# Recognition of MazF by an antibody Fv

Target, the transcriptional modulator of MazE/toxin, MazF, from the Bacteroidota/Chlorobiota group: MKSGNIVLIPLPQSDSTIKRRPALLLKQMPPFNDWLLCGISTQIQQKVDGFDRLLESDANYFPQTGLQRTSLIRLGFLAVVPKIQIIGSIGEIPDELLKELLQTLSDFIQPV

Starting antibody Fv: VH: QVQLKQSDAELVKPGASVKISCKASGYKFTTFDIHWVKQKPEQGLDWIGYIDMFSGVAKYNEKFKDKVTLTADKSSSTASMHLNSLTSEDSAVYFCKRYQYGPQYWGQGTTLTVSS VL: DILMTQSHKFMSTSVGDRVSITCKASQDVGIKVAWYQQKPGRSPKVLIYSASSRQTGVPDRFTGSGSGTDFTLTISNVQSEDLTDYFCQQSYNYPYTFGVGTKLELK

The site joined a loop, Lys47 to Phe51, to the stretch from Arg53 to Tyr61 and a helical face from Glu96 to Phe108. Target residues appear without a prefix, while H: and L: mark the antibody's heavy and light chains, each numbered sequentially.

At the start, CDR-H3 and the light chain met the loop, CDR-H1 reached from there to the helix, and CDR-H2 covered Glu56, Tyr61 and their surroundings. All structures were generated by computation, and all effects on binding were predicted from them rather than measured.

## CDR-H3 and the light-chain edge

Under H:glutamine 100 to asparagine and L:lysine 32 to glutamine, predicted binding was worse than at the start. H:Asn100 grazed Asp49 and Gly50 as the glutamine had, and L:Gln32 kept the hydrogen bond to the Lys47 backbone. Elsewhere, H:His35 gained a hydrogen bond to Asp49, but H:Asp33 came close to that like charge and H:Lys59 lost its salt bridge to Asp58. Poorer electrostatics may have been responsible. The starting design remained the running best.

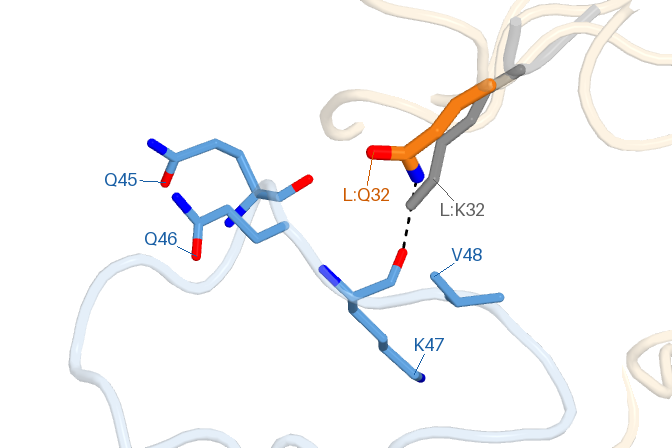
L:lysine 32 to glutamine beside Gln45, Gln46, Lys47 and Val48, with the old side chain gray, the new one orange and target residues blue. Only one of the repeated predictions is pictured each time, with dashes for its possible hydrogen bonds; a bond that most other predictions lack is treated as absent in the text.

H:tyrosine 101 to glutamine was a probable improvement in modelled binding. This CDR-H3 residue kept its main-chain hydrogen bond with Asp49 and its packing against Val48, but gave up Phe108. The contacts did not explain the gain. The variant became the running best.

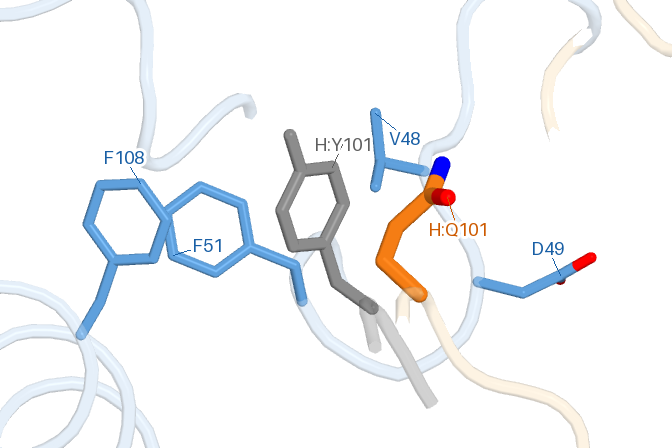
H:tyrosine 101 to glutamine among Val48, Asp49, Phe51 and Phe108.

With H:tyrosine 50 to tryptophan and L:tyrosine 94 to arginine, the predicted interaction lost strength against the running best. In CDR-H2, a hydrogen bond to Glu56 gave way to packing against Leu54 and Glu56. In CDR-L3, a residue that had only brushed Lys47 and Leu54 now formed a salt bridge with Glu56, while L:Tyr96 lost its hydrogen bond to Asp49. The new ion pair apparently did not repay the cost of accommodating these side chains, and both were dropped.

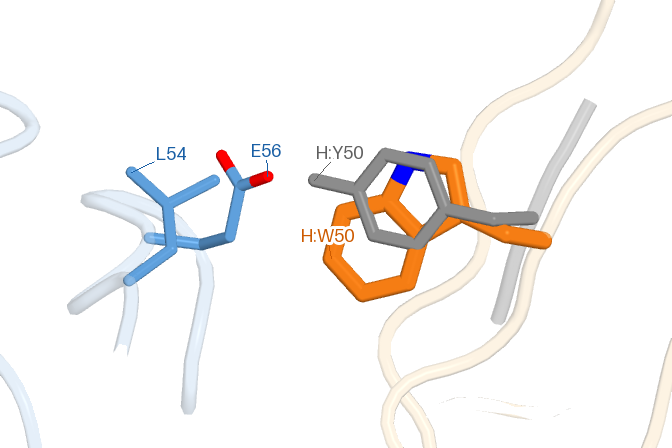
H:tyrosine 50 to tryptophan beside Leu54 and Glu56.

## CDR-H1 and the helical face

H:threonine 30 to asparagine was evaluated with L:tyrosine 92 to leucine, and the prediction was unfavorable. The threonine had hydrogen-bonded to Glu100, which asparagine scarcely reached, while L:Leu92 preserved the packing against Gln45. H:Lys28 and H:Phe29 found new contacts on the helix, but H:Phe32 left Gly50 and H:Phe54 left Glu100. This rearrangement may have contributed, although neither mutation could be blamed alone. Neither was kept.

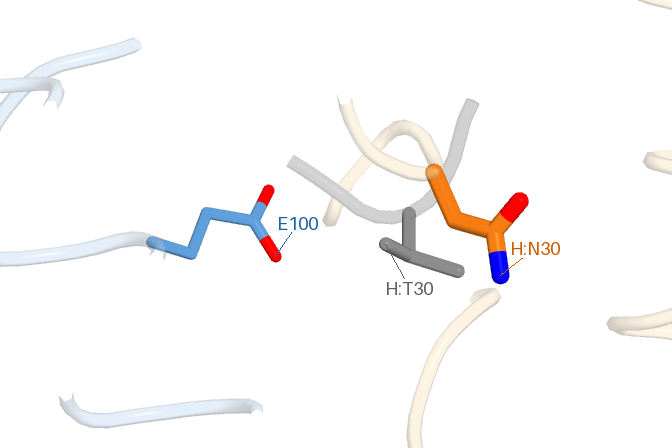
H:threonine 30 to asparagine beside Glu100.

Under H:phenylalanine 32 to leucine and H:glutamine 101 back to tyrosine, predicted binding was better. Leucine added Arg53 to the existing Gly50 contact. The restored tyrosine lay against Phe51 and Phe108 instead of Val48, and its main-chain hydrogen bond moved from Asp49 to Gly50. H:Phe29 settled against Gln103, Thr104 and Asp107, although contacts with Glu100 were lost.

This new running best differed from the start only by H:Leu32. The smaller hydrophobic side chain therefore seemed to let both loops seat differently.

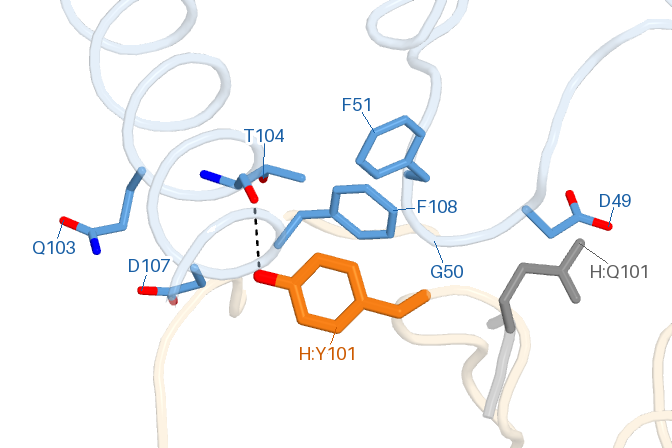
H:glutamine 101 to tyrosine near Asp49, Gly50, Phe51 and Phe108.

H:phenylalanine 29 to threonine with H:glutamine 100 to leucine gave a probable improvement in computed binding. H:Thr29 retained Gln103 and Thr104 and exchanged Asp107 for Glu100. The backbones of H:Thr30 and H:Thr31 now hydrogen-bonded to Glu100, while H:Leu32 lost Arg53. H:Leu100, like the glutamine, only skimmed Gly50. Backbone amides are good partners for a carboxylate, so the closer fit around Glu100 offered a plausible explanation, though the mutations were not separated. Both were carried forward.

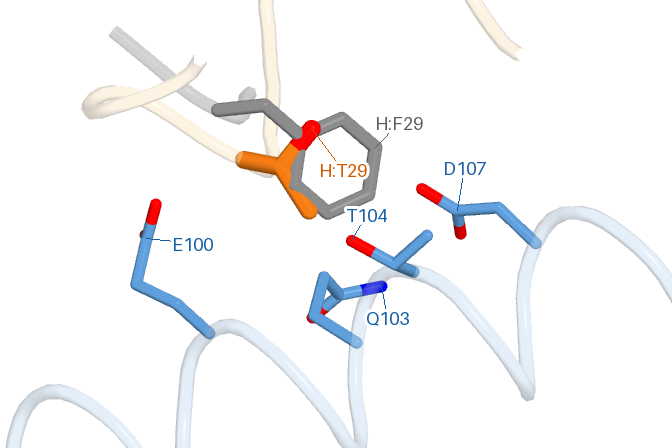
H:phenylalanine 29 to threonine beside Glu100, Gln103, Thr104 and Asp107.

## Around Glu56, Asp49 and Lys47

With H:tyrosine 50 to arginine and H:lysine 59 to tyrosine, the predicted interaction kept about the strength of the running best. H:Arg50 replaced a hydrogen bond to Glu56 with a salt bridge, while H:Tyr59 surrendered the lysine's bridge to that residue and found no stable partner. Like charges also approached, H:Arg50 near Lys47 and H:Asp52 near Glu56. Relocating the positive charge seemed to bring no net benefit, and the running best stood.

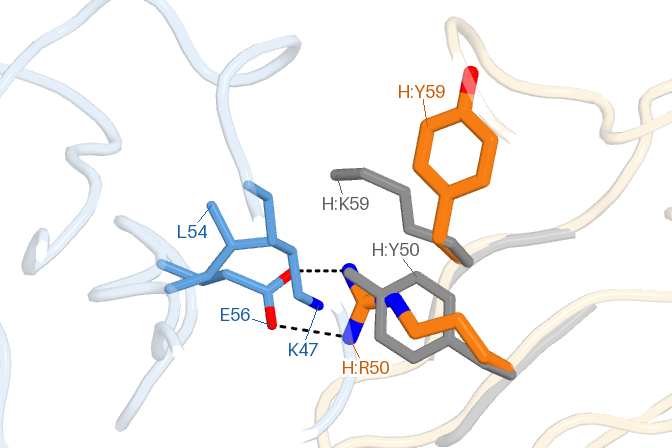
H:tyrosine 50 to arginine and H:lysine 59 to tyrosine near Lys47, Leu54 and Glu56.

H:tyrosine 99 to threonine was evaluated alone, and the computed effect was unfavorable. Both side chains packed against Asp49, but H:Tyr101 lost its main-chain hydrogen bond with Gly50. Relief of the close approach between H:Asp33 and Asp49 did not compensate. The broad ring may have fitted the target loop better than a short, branched side chain, and tyrosine was retained.

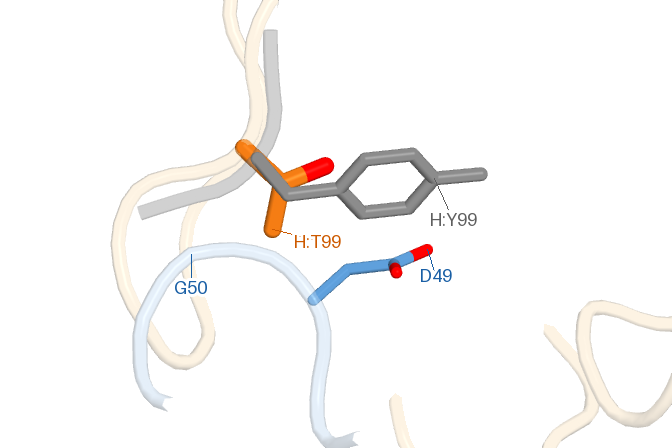
H:tyrosine 99 to threonine beside Asp49 and Gly50.

Under H:aspartate 33 to tyrosine and L:tyrosine 94 to valine, predicted binding was far worse. H:Tyr33 traded the salt bridge with Lys47 for a hydrogen bond to the Leu54 backbone, and L:Val94 lost already marginal contacts. CDR-H3 gained main-chain bonds to Asp49, but H:Thr29 left Gln103 and Thr104, and H:Thr30 released Glu100. Removing the ion pair may thus have unsettled CDR-H1 more widely. The variant was discarded.

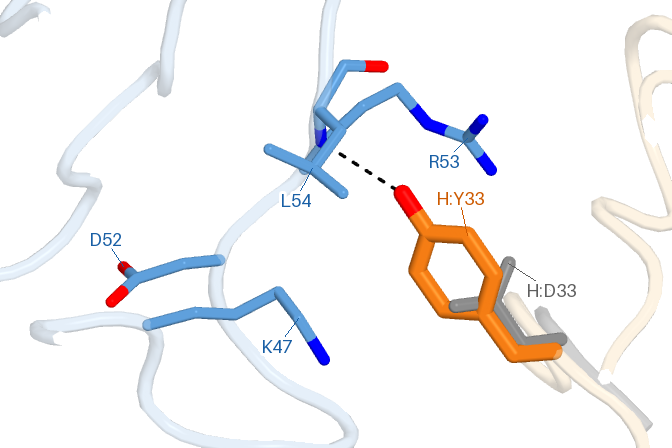
H:aspartate 33 to tyrosine among the target's Lys47, Asp52, Arg53 and Leu54.

## The heavy-chain loops across the site

H:leucine 32 to tyrosine with H:lysine 59 to arginine was a probable impairment of modelled binding, and a large one. The direct contacts, with Gly50 and Glu56 respectively, survived, and H:Tyr101 gained Val48. However, H:Lys28 and H:Thr29 lost Gln103, and H:Thr29 also lost Thr104. An aromatic ring at H:32 may have displaced the loop from the helix, although a contribution from arginine could not be excluded. Neither mutation was adopted.

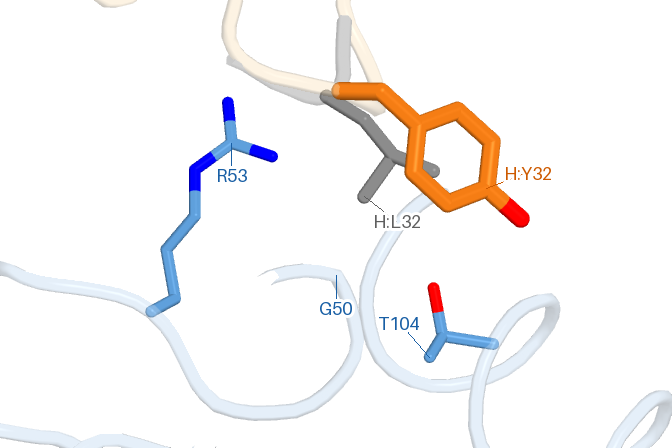
H:leucine 32 to tyrosine near Gly50, Arg53 and Thr104.

With H:threonine 31 to arginine and H:tyrosine 101 to phenylalanine, the predicted interaction was weaker than that of the running best. Arginine formed salt bridges with Glu96 and Glu100, but the threonine's side-chain hydrogen bonds to Arg53 and Glu100 disappeared, as did the backbone bonds from H:30 and H:31 to Glu100. H:Phe101 kept the tyrosine's contacts and added Asp107. Ion pairs on a flexible side chain were perhaps a poor substitute for a compact hydrogen-bond network. The pair was set aside.

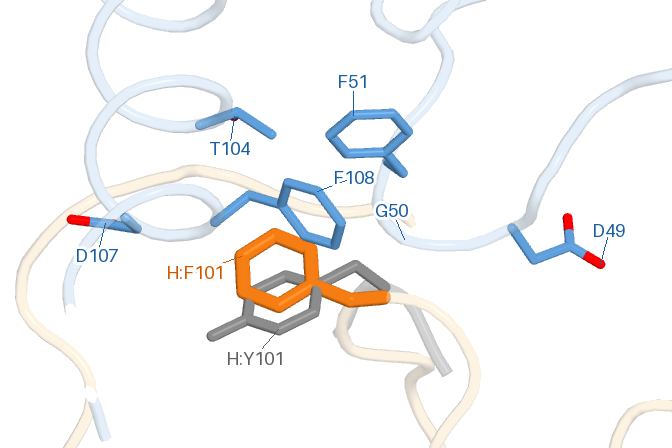
H:tyrosine 101 to phenylalanine near Gly50, Phe51, Asp107 and Phe108.

When H:tyrosine 50 to valine was evaluated, the prediction was neutral. Valine lost the hydrogen bond to Glu56 and made no lasting contact of its own. That bond appeared dispensable, possibly because H:Lys59 still paired with the carboxylate. The running best kept its tyrosine.

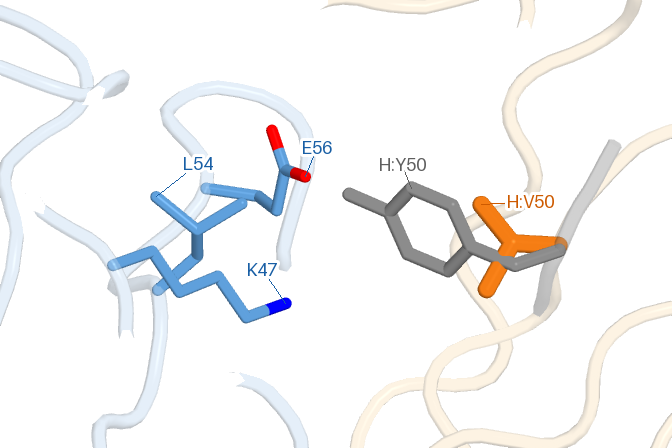
H:tyrosine 50 to valine near Lys47, Leu54 and Glu56.

Under H:aspartate 33 to leucine, computed binding was far worse. The Lys47 salt bridge gave way to glancing contact with Lys47 and Leu54. As with tyrosine here, H:Thr29 and H:Thr30 lost contacts on the helix, and a new salt bridge between H:Asp52 and Arg53 did not make up the difference. This single mutation isolated the aspartate's importance and suggested that pairing with Lys47 outweighed any repulsion from Asp49. Aspartate stayed.

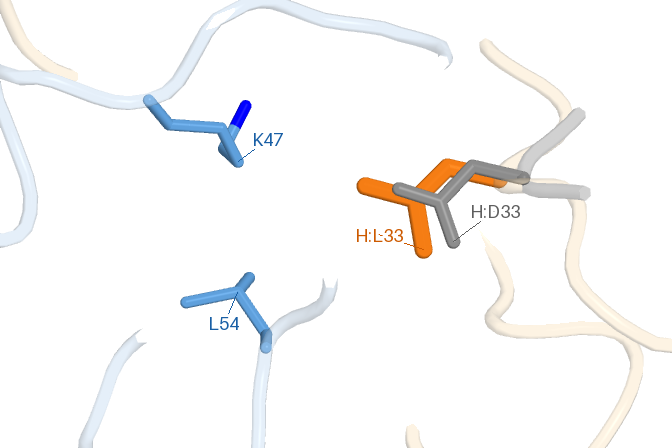
H:aspartate 33 to leucine beside Lys47 and Leu54.

H:tyrosine 99 to leucine was predicted to be a large impairment and was not kept. Leucine still rested against Asp49, while H:Ser55 gained Ala59 and H:Tyr101 gained Val48. These contacts did not account for the loss. Together with the threonine variant, the result suggested that the tyrosine's ring or hydroxyl supplied something that contact with Asp49 alone did not.

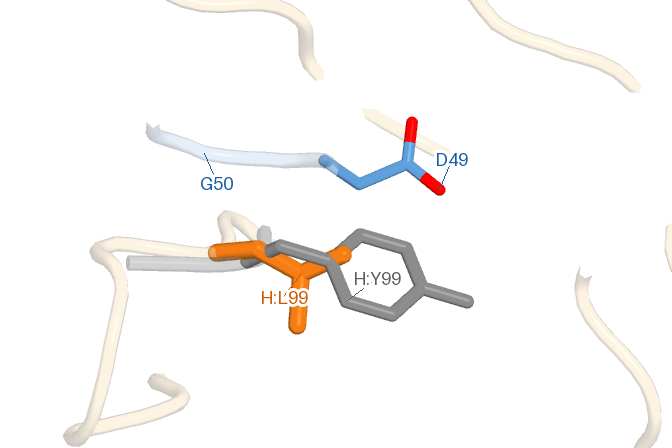
H:tyrosine 99 to leucine beside Asp49 and Gly50.

## CDR-H1 and the light-chain loops

With H:threonine 31 to glutamate and H:leucine 32 to tryptophan, the predicted interaction lost much strength against the running best. The variant could not be placed reliably on the target, so its contacts were unknown. An acid in place of the threonine bonded to Glu100 could have caused repulsion, and an indole in place of the leucine beside Gly50 could have caused crowding. Both mutations were dropped.

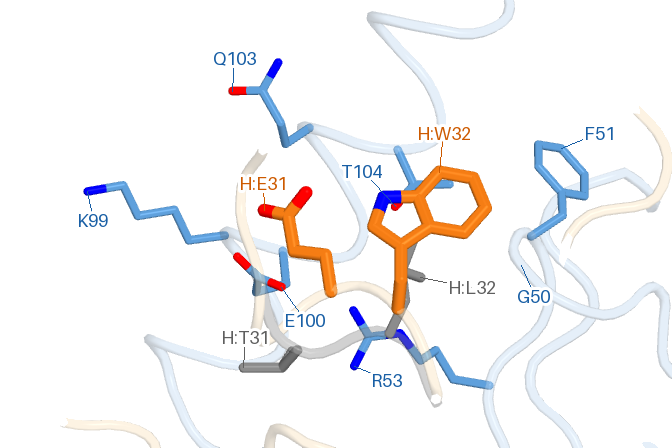
H:threonine 31 to glutamate and H:leucine 32 to tryptophan, superimposed on the earlier design's pose, near Gly50, Arg53, Glu100 and Thr104.

L:tyrosine 94 to glycine was evaluated, and the computed effect was neutral. Faint contacts with Lys47 and Leu54 vanished, L:Tyr96 lost its hydrogen bond to Asp49, and H:Lys59 gained a salt bridge to Asp58. Either these changes offset each other or each mattered little. The running best was unchanged.

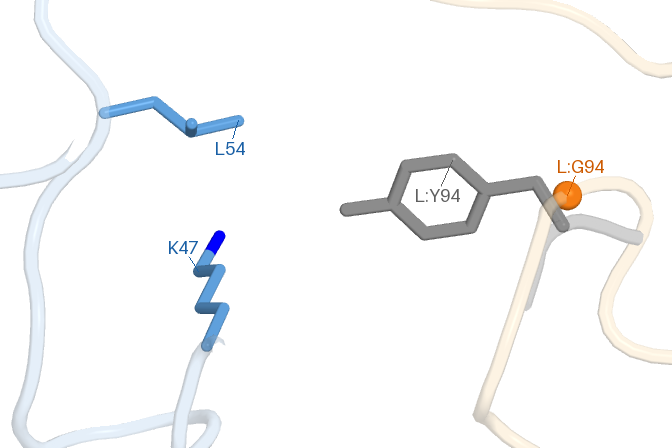
L:tyrosine 94 to glycine near Lys47 and Leu54.

Under H:threonine 31 to phenylalanine, predicted binding was worse. The backbone hydrogen bonds to Arg53 and Glu100 remained, and the ring lay against Glu96 and Glu100, but the side-chain hydrogen bonds were gone. A small hydroxyl-bearing residue seemed to suit this charged patch better than added nonpolar surface. Threonine was retained.

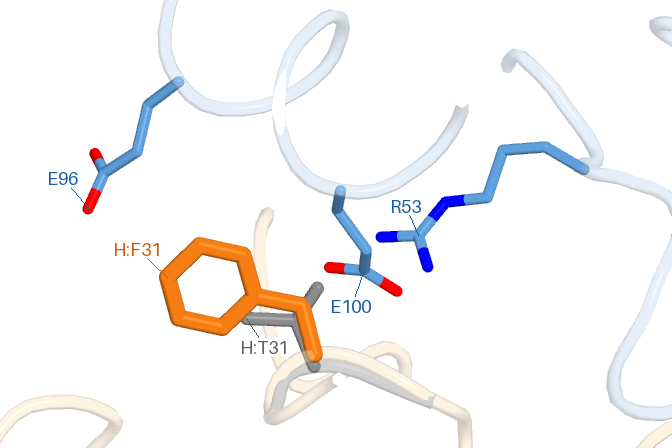
H:threonine 31 to phenylalanine among Arg53, Glu96 and Glu100.

H:leucine 32 to serine with L:lysine 32 to glutamate was a probable large impairment of modelled binding. Serine lost the packing against Gly50 and only grazed Arg53 and Glu100. Glutamate lost the lysine's hydrogen bonds to the Gln45 and Lys47 backbones, as expected of a carboxylate that cannot donate them, and L:Tyr92 left Gln45. Either mutation could have done the damage, and neither was kept.

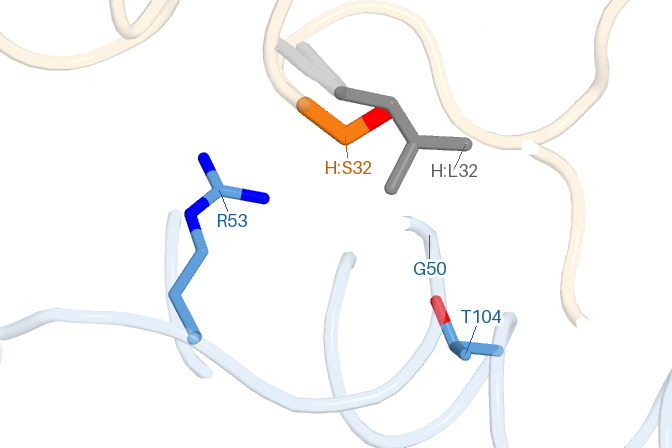
H:leucine 32 to serine near Gly50, Arg53 and Thr104.

## The whole interface

The best design overall carried H:phenylalanine 29 to threonine, H:phenylalanine 32 to leucine and H:glutamine 100 to leucine. Its predicted binding was far better than that of the starting design, and its interface was modelled with confidence.

Final design: VH: QVQLKQSDAELVKPGASVKISCKASGYKTTTLDIHWVKQKPEQGLDWIGYIDMFSGVAKYNEKFKDKVTLTADKSSSTASMHLNSLTSEDSAVYFCKRYLYGPQYWGQGTTLTVSS VL: DILMTQSHKFMSTSVGDRVSITCKASQDVGIKVAWYQQKPGRSPKVLIYSASSRQTGVPDRFTGSGSGTDFTLTISNVQSEDLTDYFCQQSYNYPYTFGVGTKLELK

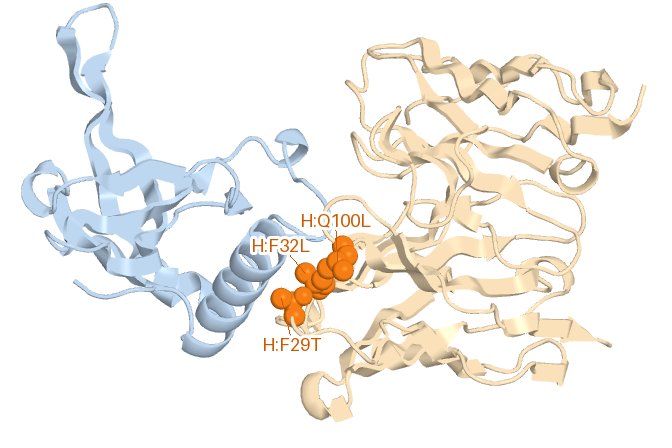
The final complex, with the target pale blue, the antibody pale orange and the side chains that differ from the start as orange spheres.

The predictions favored a compact CDR-H1 seated against the helix, with its backbone bonded to Glu100. That meant threonine at H:29 (tested only together with H:Leu100), a small hydroxyl-bearing residue at H:31 for Arg53 and Glu100, and a medium aliphatic residue at H:32 against Gly50. They strongly favored aspartate at H:33 opposite Lys47 and tyrosine at H:99 against Asp49.

The favored interface also retained H:Tyr101 against Phe51 and Phe108, the untested H:Phe54 against Tyr61, Pro94 and Leu97, and L:Lys32 as a donor to the target backbone. H:50 and L:94 tolerated smaller side chains without predicted gain. The changes to avoid were loss of the acid at H:33, loss of the tyrosine at H:99 and bulk at H:31. On the weaker evidence of paired mutations, the predictions also disfavored charge at H:31, aromatic or very small residues at H:32, and removal of the positive charge at L:32.